The site on this target, the [ribosomal protein bS18]-alanine N-acetyltransferase of Endozoicomonadaceae, poses a problem of mixed chemistry. Its strands set greasy side chains beside acidic ones and an arginine, while its loops add aromatic rings and more charges. How does a 65-residue minibinder cover the nonpolar surface without stranding the polar groups?

Target sequence: MLSFRDMTEQDLPCVTQLETEASEHPWKARHFEDSLGKSGYICCIASLNEQHVGHGVLMTVADEAHLLIITISKSCQGKGYGKQLLQHLVMQARQNADTLFLEVRESNVSAFNLYLNEGLGEIGRRKNYYPANEHHASEDAIVMALDLSV

Starting binder: MTARERSYRSFQAFLEVFPDLDEEATEIAREIFEEWLETSPDPLSFSDFRYLVREETGFDFFYPP

This is the structural model for those sequences.
């Protein structure tokens, strides 16, 4: 149902807008810009009938893949699109890595459950991993992993 | 690949991914790597290495401010 393609610099205004509307902790445009074109990074746009539904950034290094961000537009949440995008990114990670890692906020229960249901397991926690800012207290991360080598 | 080879790969990859580290951060990263080799039989993953360096330096190399 979803289609996937590489993100380009032309996508950054739409990506940034979607981030701000859909995420409590949005990446800024410079984070996406820095990721574009870097070796080992995969920056992906997910669309439905040419409508931007979401995006994700994956980084591969030292036989590891790291899911750095996955975002679905607010109006498209709860429809299984997060699962489809995650499955696509896992498929990409499998080409160059033996293990997929991610960090997720303890409070982000829906993302944590998505990752569990897709086969990632909790392997640890990192205390105060997400720093406080003017809107949010500091928060622990749950570290999750998926074995891609089998 | 041995645990030591995996750990060395993580250290080298860290330096390649973050080529603009100052000397202090680079030295801290090296000390963390060397201590791991002396104290642990397990491979040091890039995931763990990045976190250890972040904790010692205060810099989040994936999410700079």
């Amino acid at each position: 149902m979803l289609s996937f393609r590489d993100m380009t610099e032309q996508d950054l205004p739409c990506v940034t807008q979607l981030e701000t509307e859909a995420s409590e902790h949005p990446w800024k445009a410079r984070h996406f810009e820095d990721s574009l074109g870097k070796s080992g990074y995969i920056c992906c746009i997910a669309s439905l009938n040419e409508q931007h539904v979401g995006h994700g950034v994956l980084m591969t290094v030292a036989d590891e893949a790291h899911l750095l961000i996955i975002t679905i537009s607010k109006s498209c949440q709860g429809k299984g699109y997060g699962k489809q995008l995650l499955q696509h990114l896992v498929m990409q990670a499998r080409q160059n890595a033996d293990t997929l890692f991610l960090e997720v906020r303890e409070s982000n229960v829906s993302a944590f459950n998505l990752y569990l249901n897709e086969g990632l397991g909790e392997i640890g926690r990192r205390k105060n991993y997400y720093p406080a800012n003017e809107h949010h207290a500091s928060e622990d991360a749950i570290v999750m992993a998926l074995d891609l080598s089998v | 690949m041995t645990a030591r080879e995996r750990s060395y790969r993580s250290f080298q990859a860290f330096l390649e991914v973050f080529p603009d580290l100052d000397e202090e951060a680079t030295e801290i990263a090296r000390e963390i790597f060397e201590e791991w080799l002396e104290t642990s039989p397990d491979p040091l993953s890039f995931s763990d290495f990045r976190y250890l360096v972040r904790e010692e330096t205060g810099f989040d190399f994936f999410y700079p401010p």

Every structure and binding effect here is computed, and none is measured. Each mutant is made from the best binder so far, the baseline, and compared with it.

## Mutant 1: F46N

Problem: Is F46N predicted to be beneficial, detrimental or neutral?

Solution: Strongly detrimental. Binder Phe46, in helix 3, rests on target Val61 and makes a backbone hydrogen bond to target Glu64. The asparagine mutant cannot be placed reliably, perhaps because a small amide covers nonpolar surface poorly.

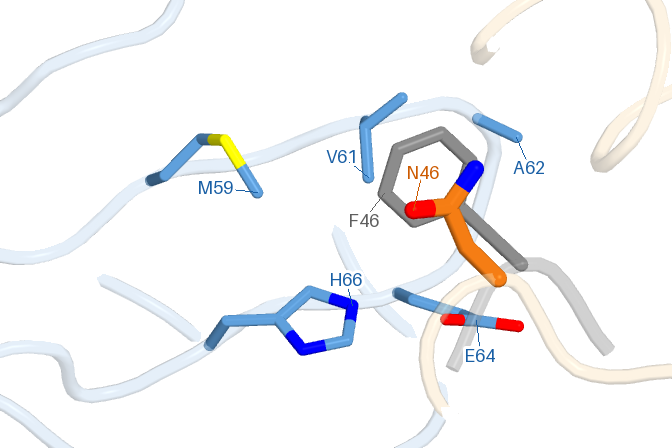
F46N near target Val61 and Glu64, with the old side chain gray, the new one orange and target residues blue. Dashes in these pictures mark polar contacts in a single prediction; the discussion ignores those that don't recur across predictions.

## Mutant 2: A13L/V17N/S47D

Problem: Before we order A13L/V17N/S47D, is it expected to hurt binding?

Solution: Yes, predicted binding suffers. In helix 1, Leu13 reaches target Ala62, but Asn17 gives up valine's contact with target Met59. In helix 3, Asp47 pairs with target Arg126 yet sits near the like-charged Glu103, and binder Asp48 loses its own bridge to that arginine. The blame cannot be divided among the three.

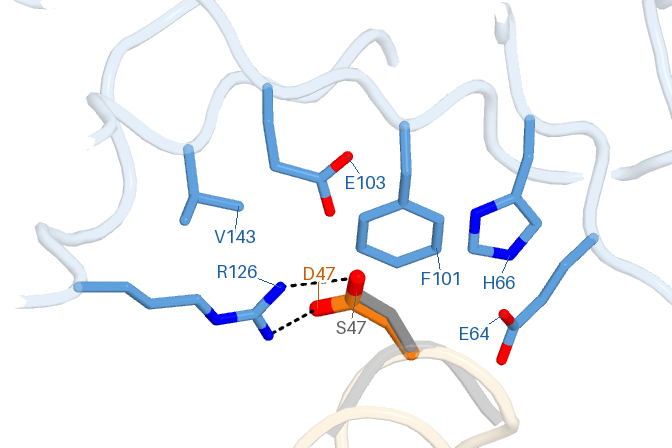
S47D near target Glu103 and Arg126.

## Mutant 3: D48Q

Problem: Does D48Q make a weaker binder in the model?

Solution: Yes, weaker. Binder Asp48 forms a salt bridge with target Arg126, whereas neutral glutamine finds no lasting partner. Binder Ser47 also loses its hydrogen bonds to that arginine, so the charge may help organize this patch.

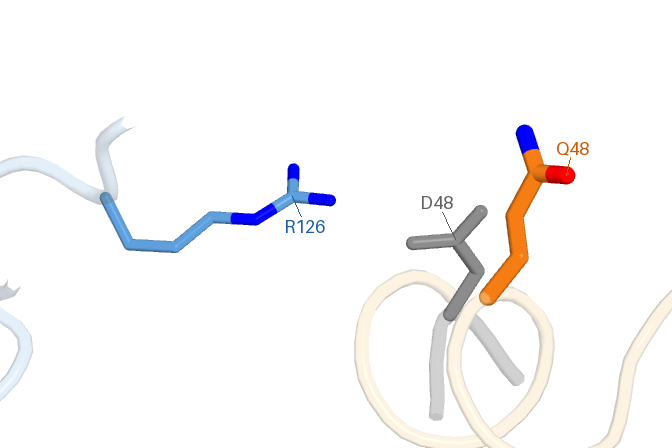
D48Q beside target Arg126.

## Mutant 4: S47G

Problem: What is your verdict on S47G: a predicted help, a hindrance or neither?

Solution: A large hindrance. Binder Ser47 touches target Phe101 and hydrogen-bonds to target Arg126 and Glu64. Glycine keeps only the backbone bond to Glu64. Having no side chain, it probably leaves a gap, and it may loosen the helix.

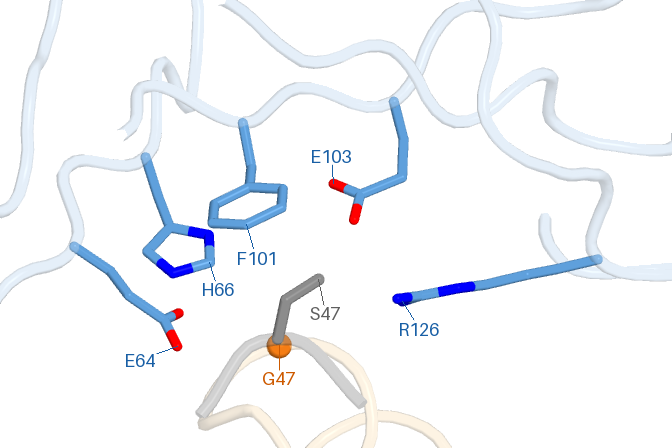
S47G among target Glu64, Phe101 and Arg126.

## Mutant 5: F46A

Problem: Is predicted binding enhanced by F46A?

Solution: No, greatly diminished. Binder Ala46 keeps the backbone bond to target Glu64 but no longer covers target Val61. Alanine is nonpolar and suits a helix, so the missing bulk is the likely cause.

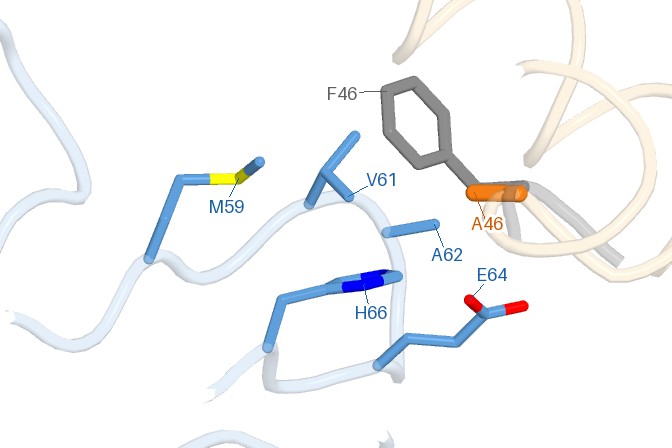
F46A near target Val61 and Glu64.

## Mutant 6: R6Y

Problem: Does R6Y leave predicted affinity intact?

Solution: No, it drops. Binder Arg6, in helix 1, only grazes target Asp98, and tyrosine only grazes target Asp63 and Glu64. Such faint contacts explain little, though this acidic neighborhood may favor a positive charge.

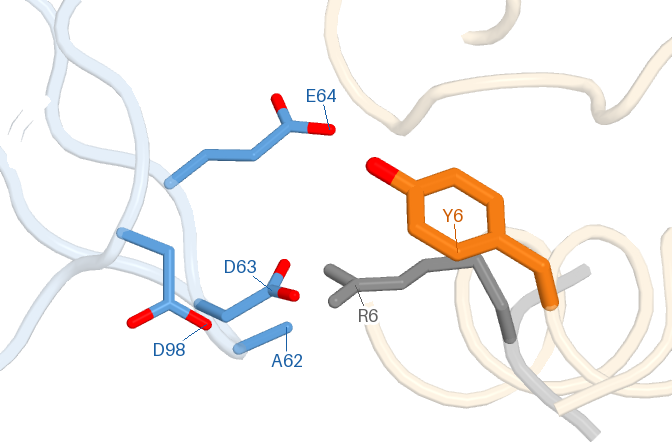
R6Y near target Asp63, Glu64 and Asp98.

## Mutant 7: F46L

Problem: Which label fits the prediction for F46L: beneficial, detrimental or neutral?

Solution: Detrimental, by a wide margin. With leucine replacing the ring on target Val61, no dependable binding arrangement emerges. Taken with asparagine and alanine, this suggests that binder position 46 needs phenylalanine's size and flat shape.

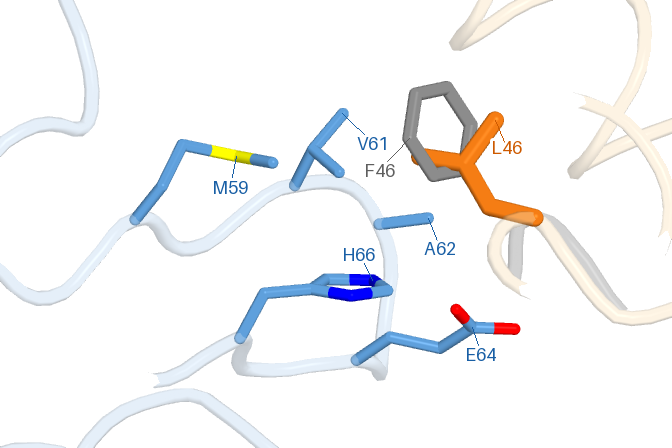
F46L near target Met59, Val61 and His66.

## Mutant 8: P64W

Problem: Would putting P64W on the order sheet cost us predicted binding?

Solution: No, it is essentially neutral. Binder Pro64, in the C-terminal tail, makes backbone hydrogen bonds to target Arg30 and His31. Tryptophan instead lies against target Tyr129 and Tyr130, while binder Tyr63 loses its bond to target Leu68. Gains and losses appear to cancel.

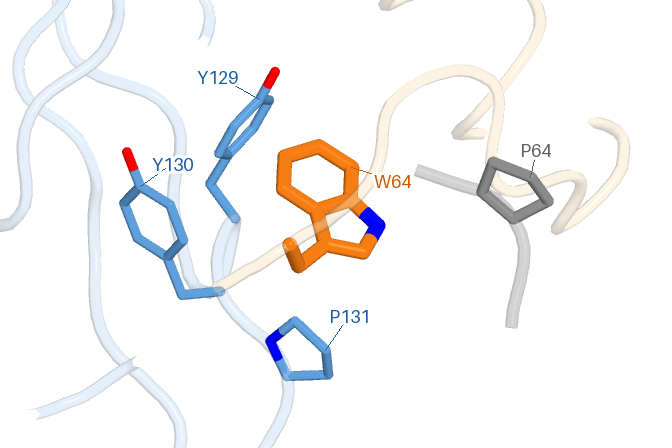
P64W near target Tyr129 and Tyr130, with the old binder laid onto the new pose.

## Mutant 9: R6H

Problem: Is the R6H mutant computed to bind more weakly?

Solution: Yes, more weakly. Binder His6 merely brushes target Asp63, and several tail contacts disappear. Like tyrosine, histidine is mostly uncharged, which fits a role for arginine's charge without proving it.

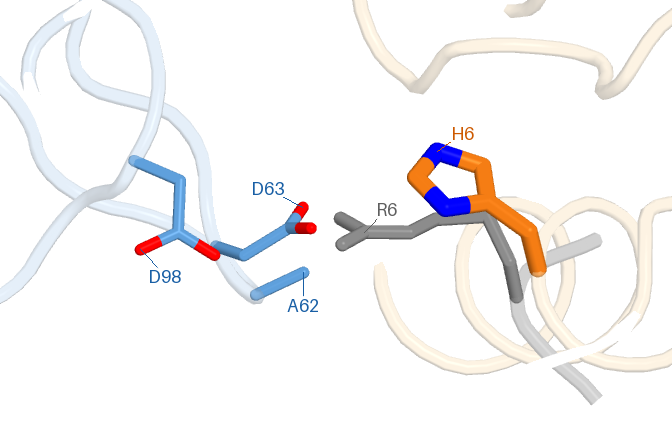
R6H near target Asp63 and Asp98.

## Mutant 10: R6K/R54S/Y63L

Problem: Does R6K/R54S/Y63L help predicted binding, hinder it or neither?

Solution: It hinders. Lys6 has no stable partner, and Ser54, in helix 3, loses arginine's packing and hydrogen bond with target Tyr129. The binder shifts, and position 63 leaves target Trp27 and Leu68 for Tyr129 and Tyr130. Any of the three could be responsible.

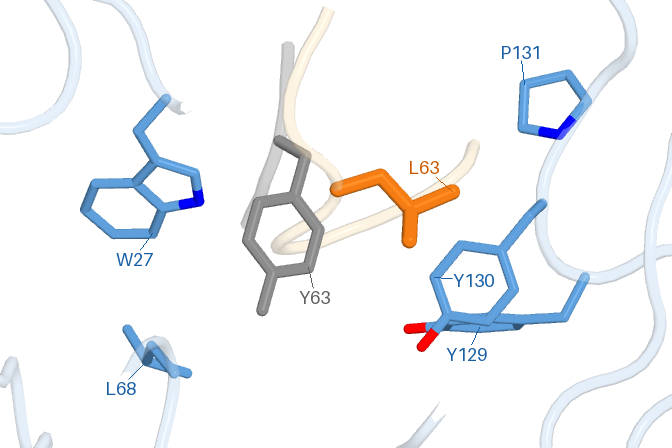
Y63L with target Trp27, Leu68, Tyr129 and Tyr130.

## Mutant 11: Y51Q/R54A/Y63L

Problem: Does the model show binding enhanced by Y51Q/R54A/Y63L?

Solution: No, sharply diminished, with no trustworthy placement. Binder Tyr51 and Arg54 both lean on target Tyr129 in the baseline. Removing both may leave that loop unsupported, although the tail changes too.

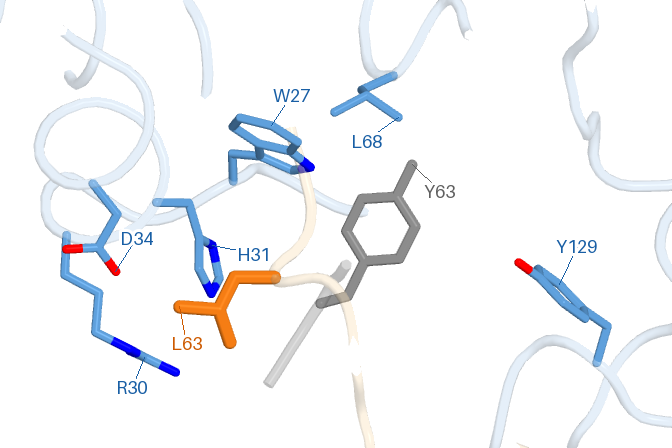
Y63L near target Trp27 and Leu68, with the mutant laid onto the earlier design's pose.

## Mutant 12: V17F/R54K/P65W

Problem: Does computed affinity survive V17F/R54K/P65W intact?

Solution: No, it falls. Lys54 preserves arginine's contacts with target Tyr129. Phe17 trades target Val61 for Tyr41, and Trp65 loses proline's backbone bond to target Arg30 without replacing it. The two new rings are plausible suspects, but neither is tested alone.

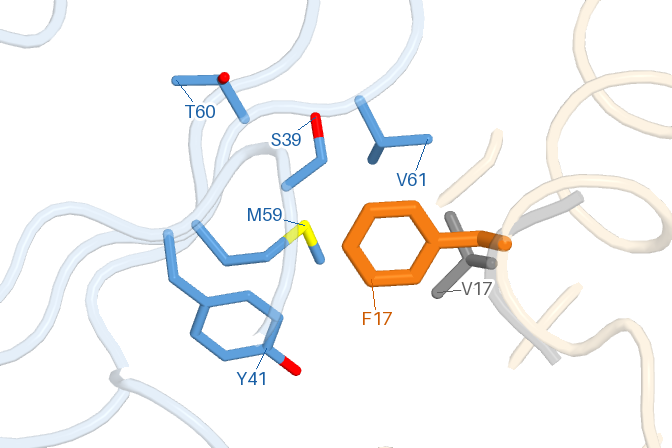
V17F near target Tyr41, Met59 and Val61.

## Mutant 13: Y51G

Problem: Choose a predicted label for Y51G: beneficial, detrimental or neutral?

Solution: Severely detrimental. Binder Tyr51 lies against target Arg126 and Tyr129, good partners for an aromatic face. Glycine scarcely reaches the arginine and the binder moves, suggesting that the ring acts as an anchor.

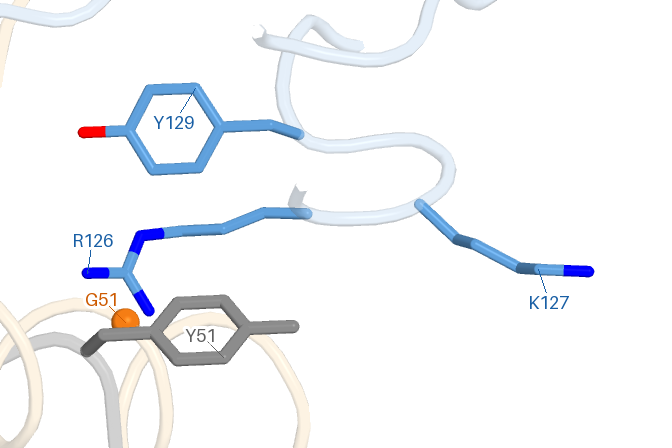
Y51G near target Arg126 and Tyr129.

## Mutant 14: D42E/F62R/Y63L

Problem: Before D42E/F62R/Y63L goes on order, should we expect it to hurt binding?

Solution: No, it is predicted to help, and all three substitutions enter the baseline. The binder shifts, and Leu63 takes over Phe62's place on target Met59, His66 and Leu68. Arg62 lies along target Tyr129 and Pro131, while loop position 42 stays out of steady contact.

Leucine plausibly suits the largely nonpolar patch, and arginine can lay its long side chain across a ring. Y63L also appears in two poorer mutants, so the credit belongs to the combination.

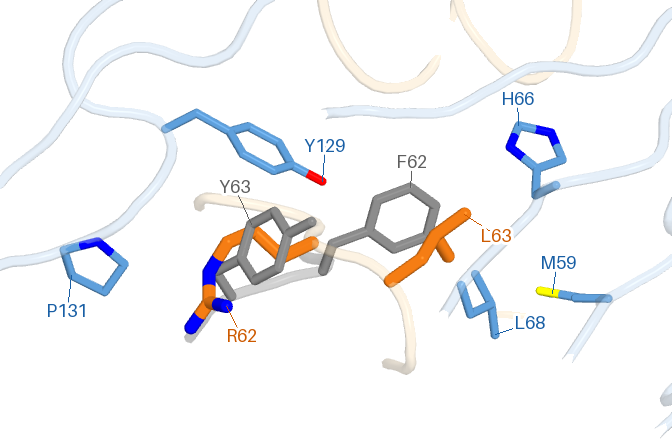
Y63L and F62R with target Met59, His66, Leu68, Tyr129 and Pro131, the old binder laid onto the new pose.

## Mutant 15: D60Q

Problem: Does D60Q weaken predicted binding?

Solution: No, it is about unchanged, and the baseline stands. Binder Asp60, in the tail, skims target Tyr129, whereas glutamine hydrogen-bonds to the backbone of target Lys127 and Asn128. Losses elsewhere, including binder Arg6's salt bridge to target Asp98, may offset that gain.

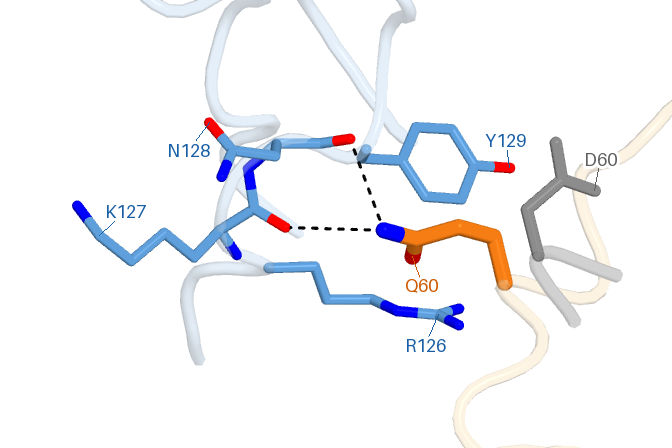
D60Q near target Lys127, Asn128 and Tyr129.

## Mutant 16: Y51Q

Problem: Your verdict on Y51Q in the model: help, hindrance or neither?

Solution: A major hindrance. In this baseline, binder Tyr51 hydrogen-bonds to target Glu103 and contacts target Arg126, Tyr129 and Val143. Glutamine engages only Arg126. A polar group apparently cannot stand in for the broad ring.

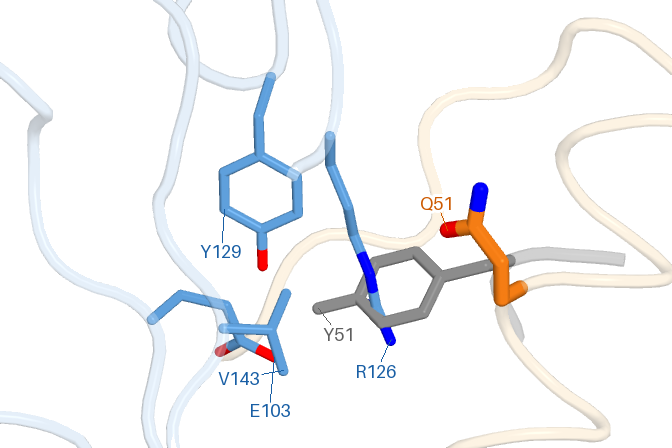
Y51Q among target Glu103, Arg126, Tyr129 and Val143.

## Mutant 17: S47Q/D48S/R62K

Problem: Is S47Q/D48S/R62K expected to enhance binding?

Solution: No, it is essentially unaltered, so the baseline stays. Gln47 adds a hydrogen bond to target Glu103, and Lys62 keeps arginine's contacts while adding target Tyr130. Ser48 has no regular partner, but Asp48 by now only grazes target Arg126, so there may be little to lose.

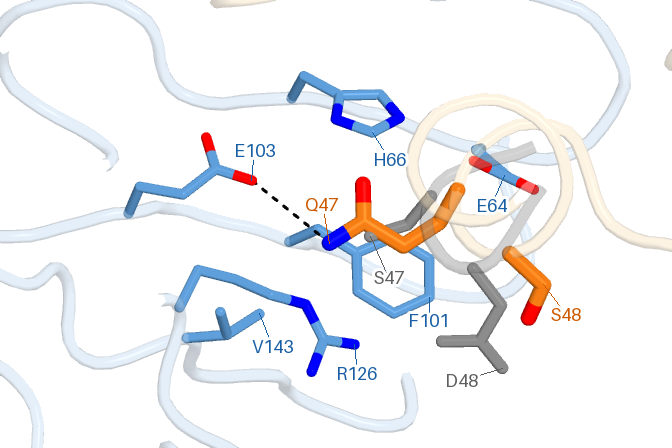
S47Q and D48S near target Phe101, Glu103 and Arg126.

## Mutant 18: P64T

Problem: Is modelled affinity left intact by P64T?

Solution: It actually increases, and P64T joins the baseline. Threonine keeps proline's contact with target Trp27 and adds target Leu68, while binder Pro65 settles against target Trp27 and His31. Releasing proline's ring constraint may let the tail fit more closely.

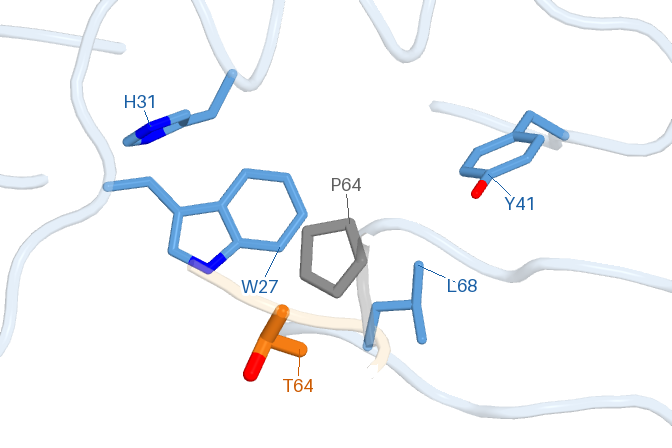
P64T near target Trp27, His31 and Leu68.

## Mutant 19: A13Y/T64V/P65I

Problem: Should A13Y/T64V/P65I be labelled beneficial, detrimental or neutral for predicted binding?

Solution: Strongly detrimental, and no reliable complex forms in the model. Tyrosine might crowd target Val61 and Ala62, which binder Ala13 just reaches, or the tail might lose its fit on target Trp27. The contacts cannot settle which.

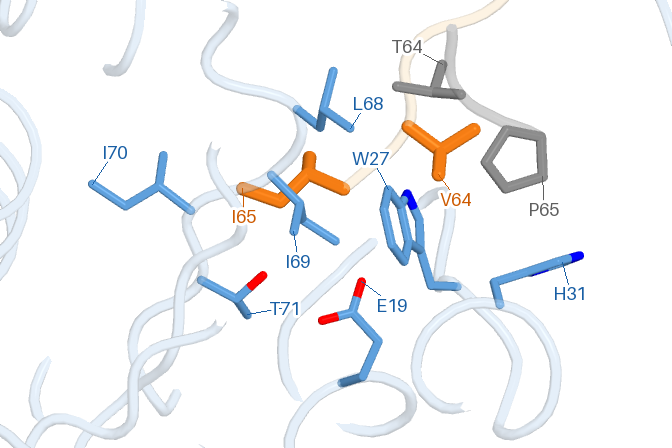
P65I and T64V near target Trp27, His31 and Leu68, with the mutant laid onto the earlier design's pose.

## What the target wants

The best design is mutant 18, carrying D42E/F62R/Y63L/P64T. It is predicted to bind far better than the start, with a confidently modelled interface.

Final binder: MTARERSYRSFQAFLEVFPDLDEEATEIAREIFEEWLETSPEPLSFSDFRYLVREETGFDFRLTP

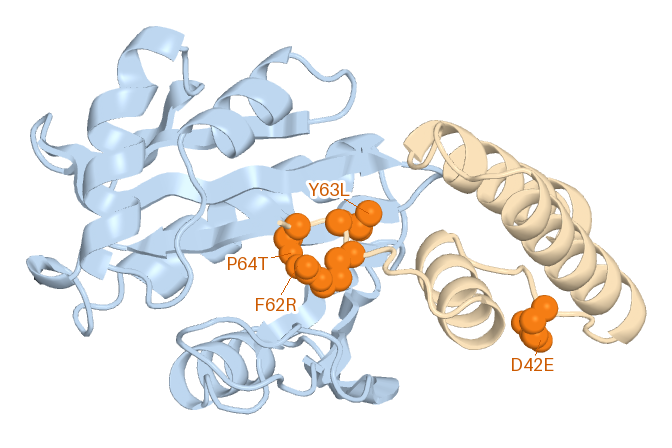
The whole final complex, with the target pale blue, the binder pale orange and side chains that differ from the start as orange spheres.

The predictions favor two aromatic anchors in binder helix 3: Phe46 over target Val61, Glu64 and His66, and Tyr51 against target Arg126. Between them, position 47 needs a side chain to meet target Phe101, preferably an uncharged polar one. Binder Arg50 pairs with target Glu103, and long, basic Arg54 holds target Tyr129. In helix 1, binder Arg6 and Arg9 meet the acidic patch of target Asp63 and Asp98, while Val17 covers target Met59.

In the tail, the predictions favor a long basic residue at 62 along target Tyr129 and Pro131, leucine at 63 on target Met59, His66 and Leu68, and Thr64 and Pro65 against target Trp27. They argue against shrinking either anchor, putting glycine at 47 or replacing Arg6 with a ring, and against assuming that an extra hydrogen bond will raise predicted affinity.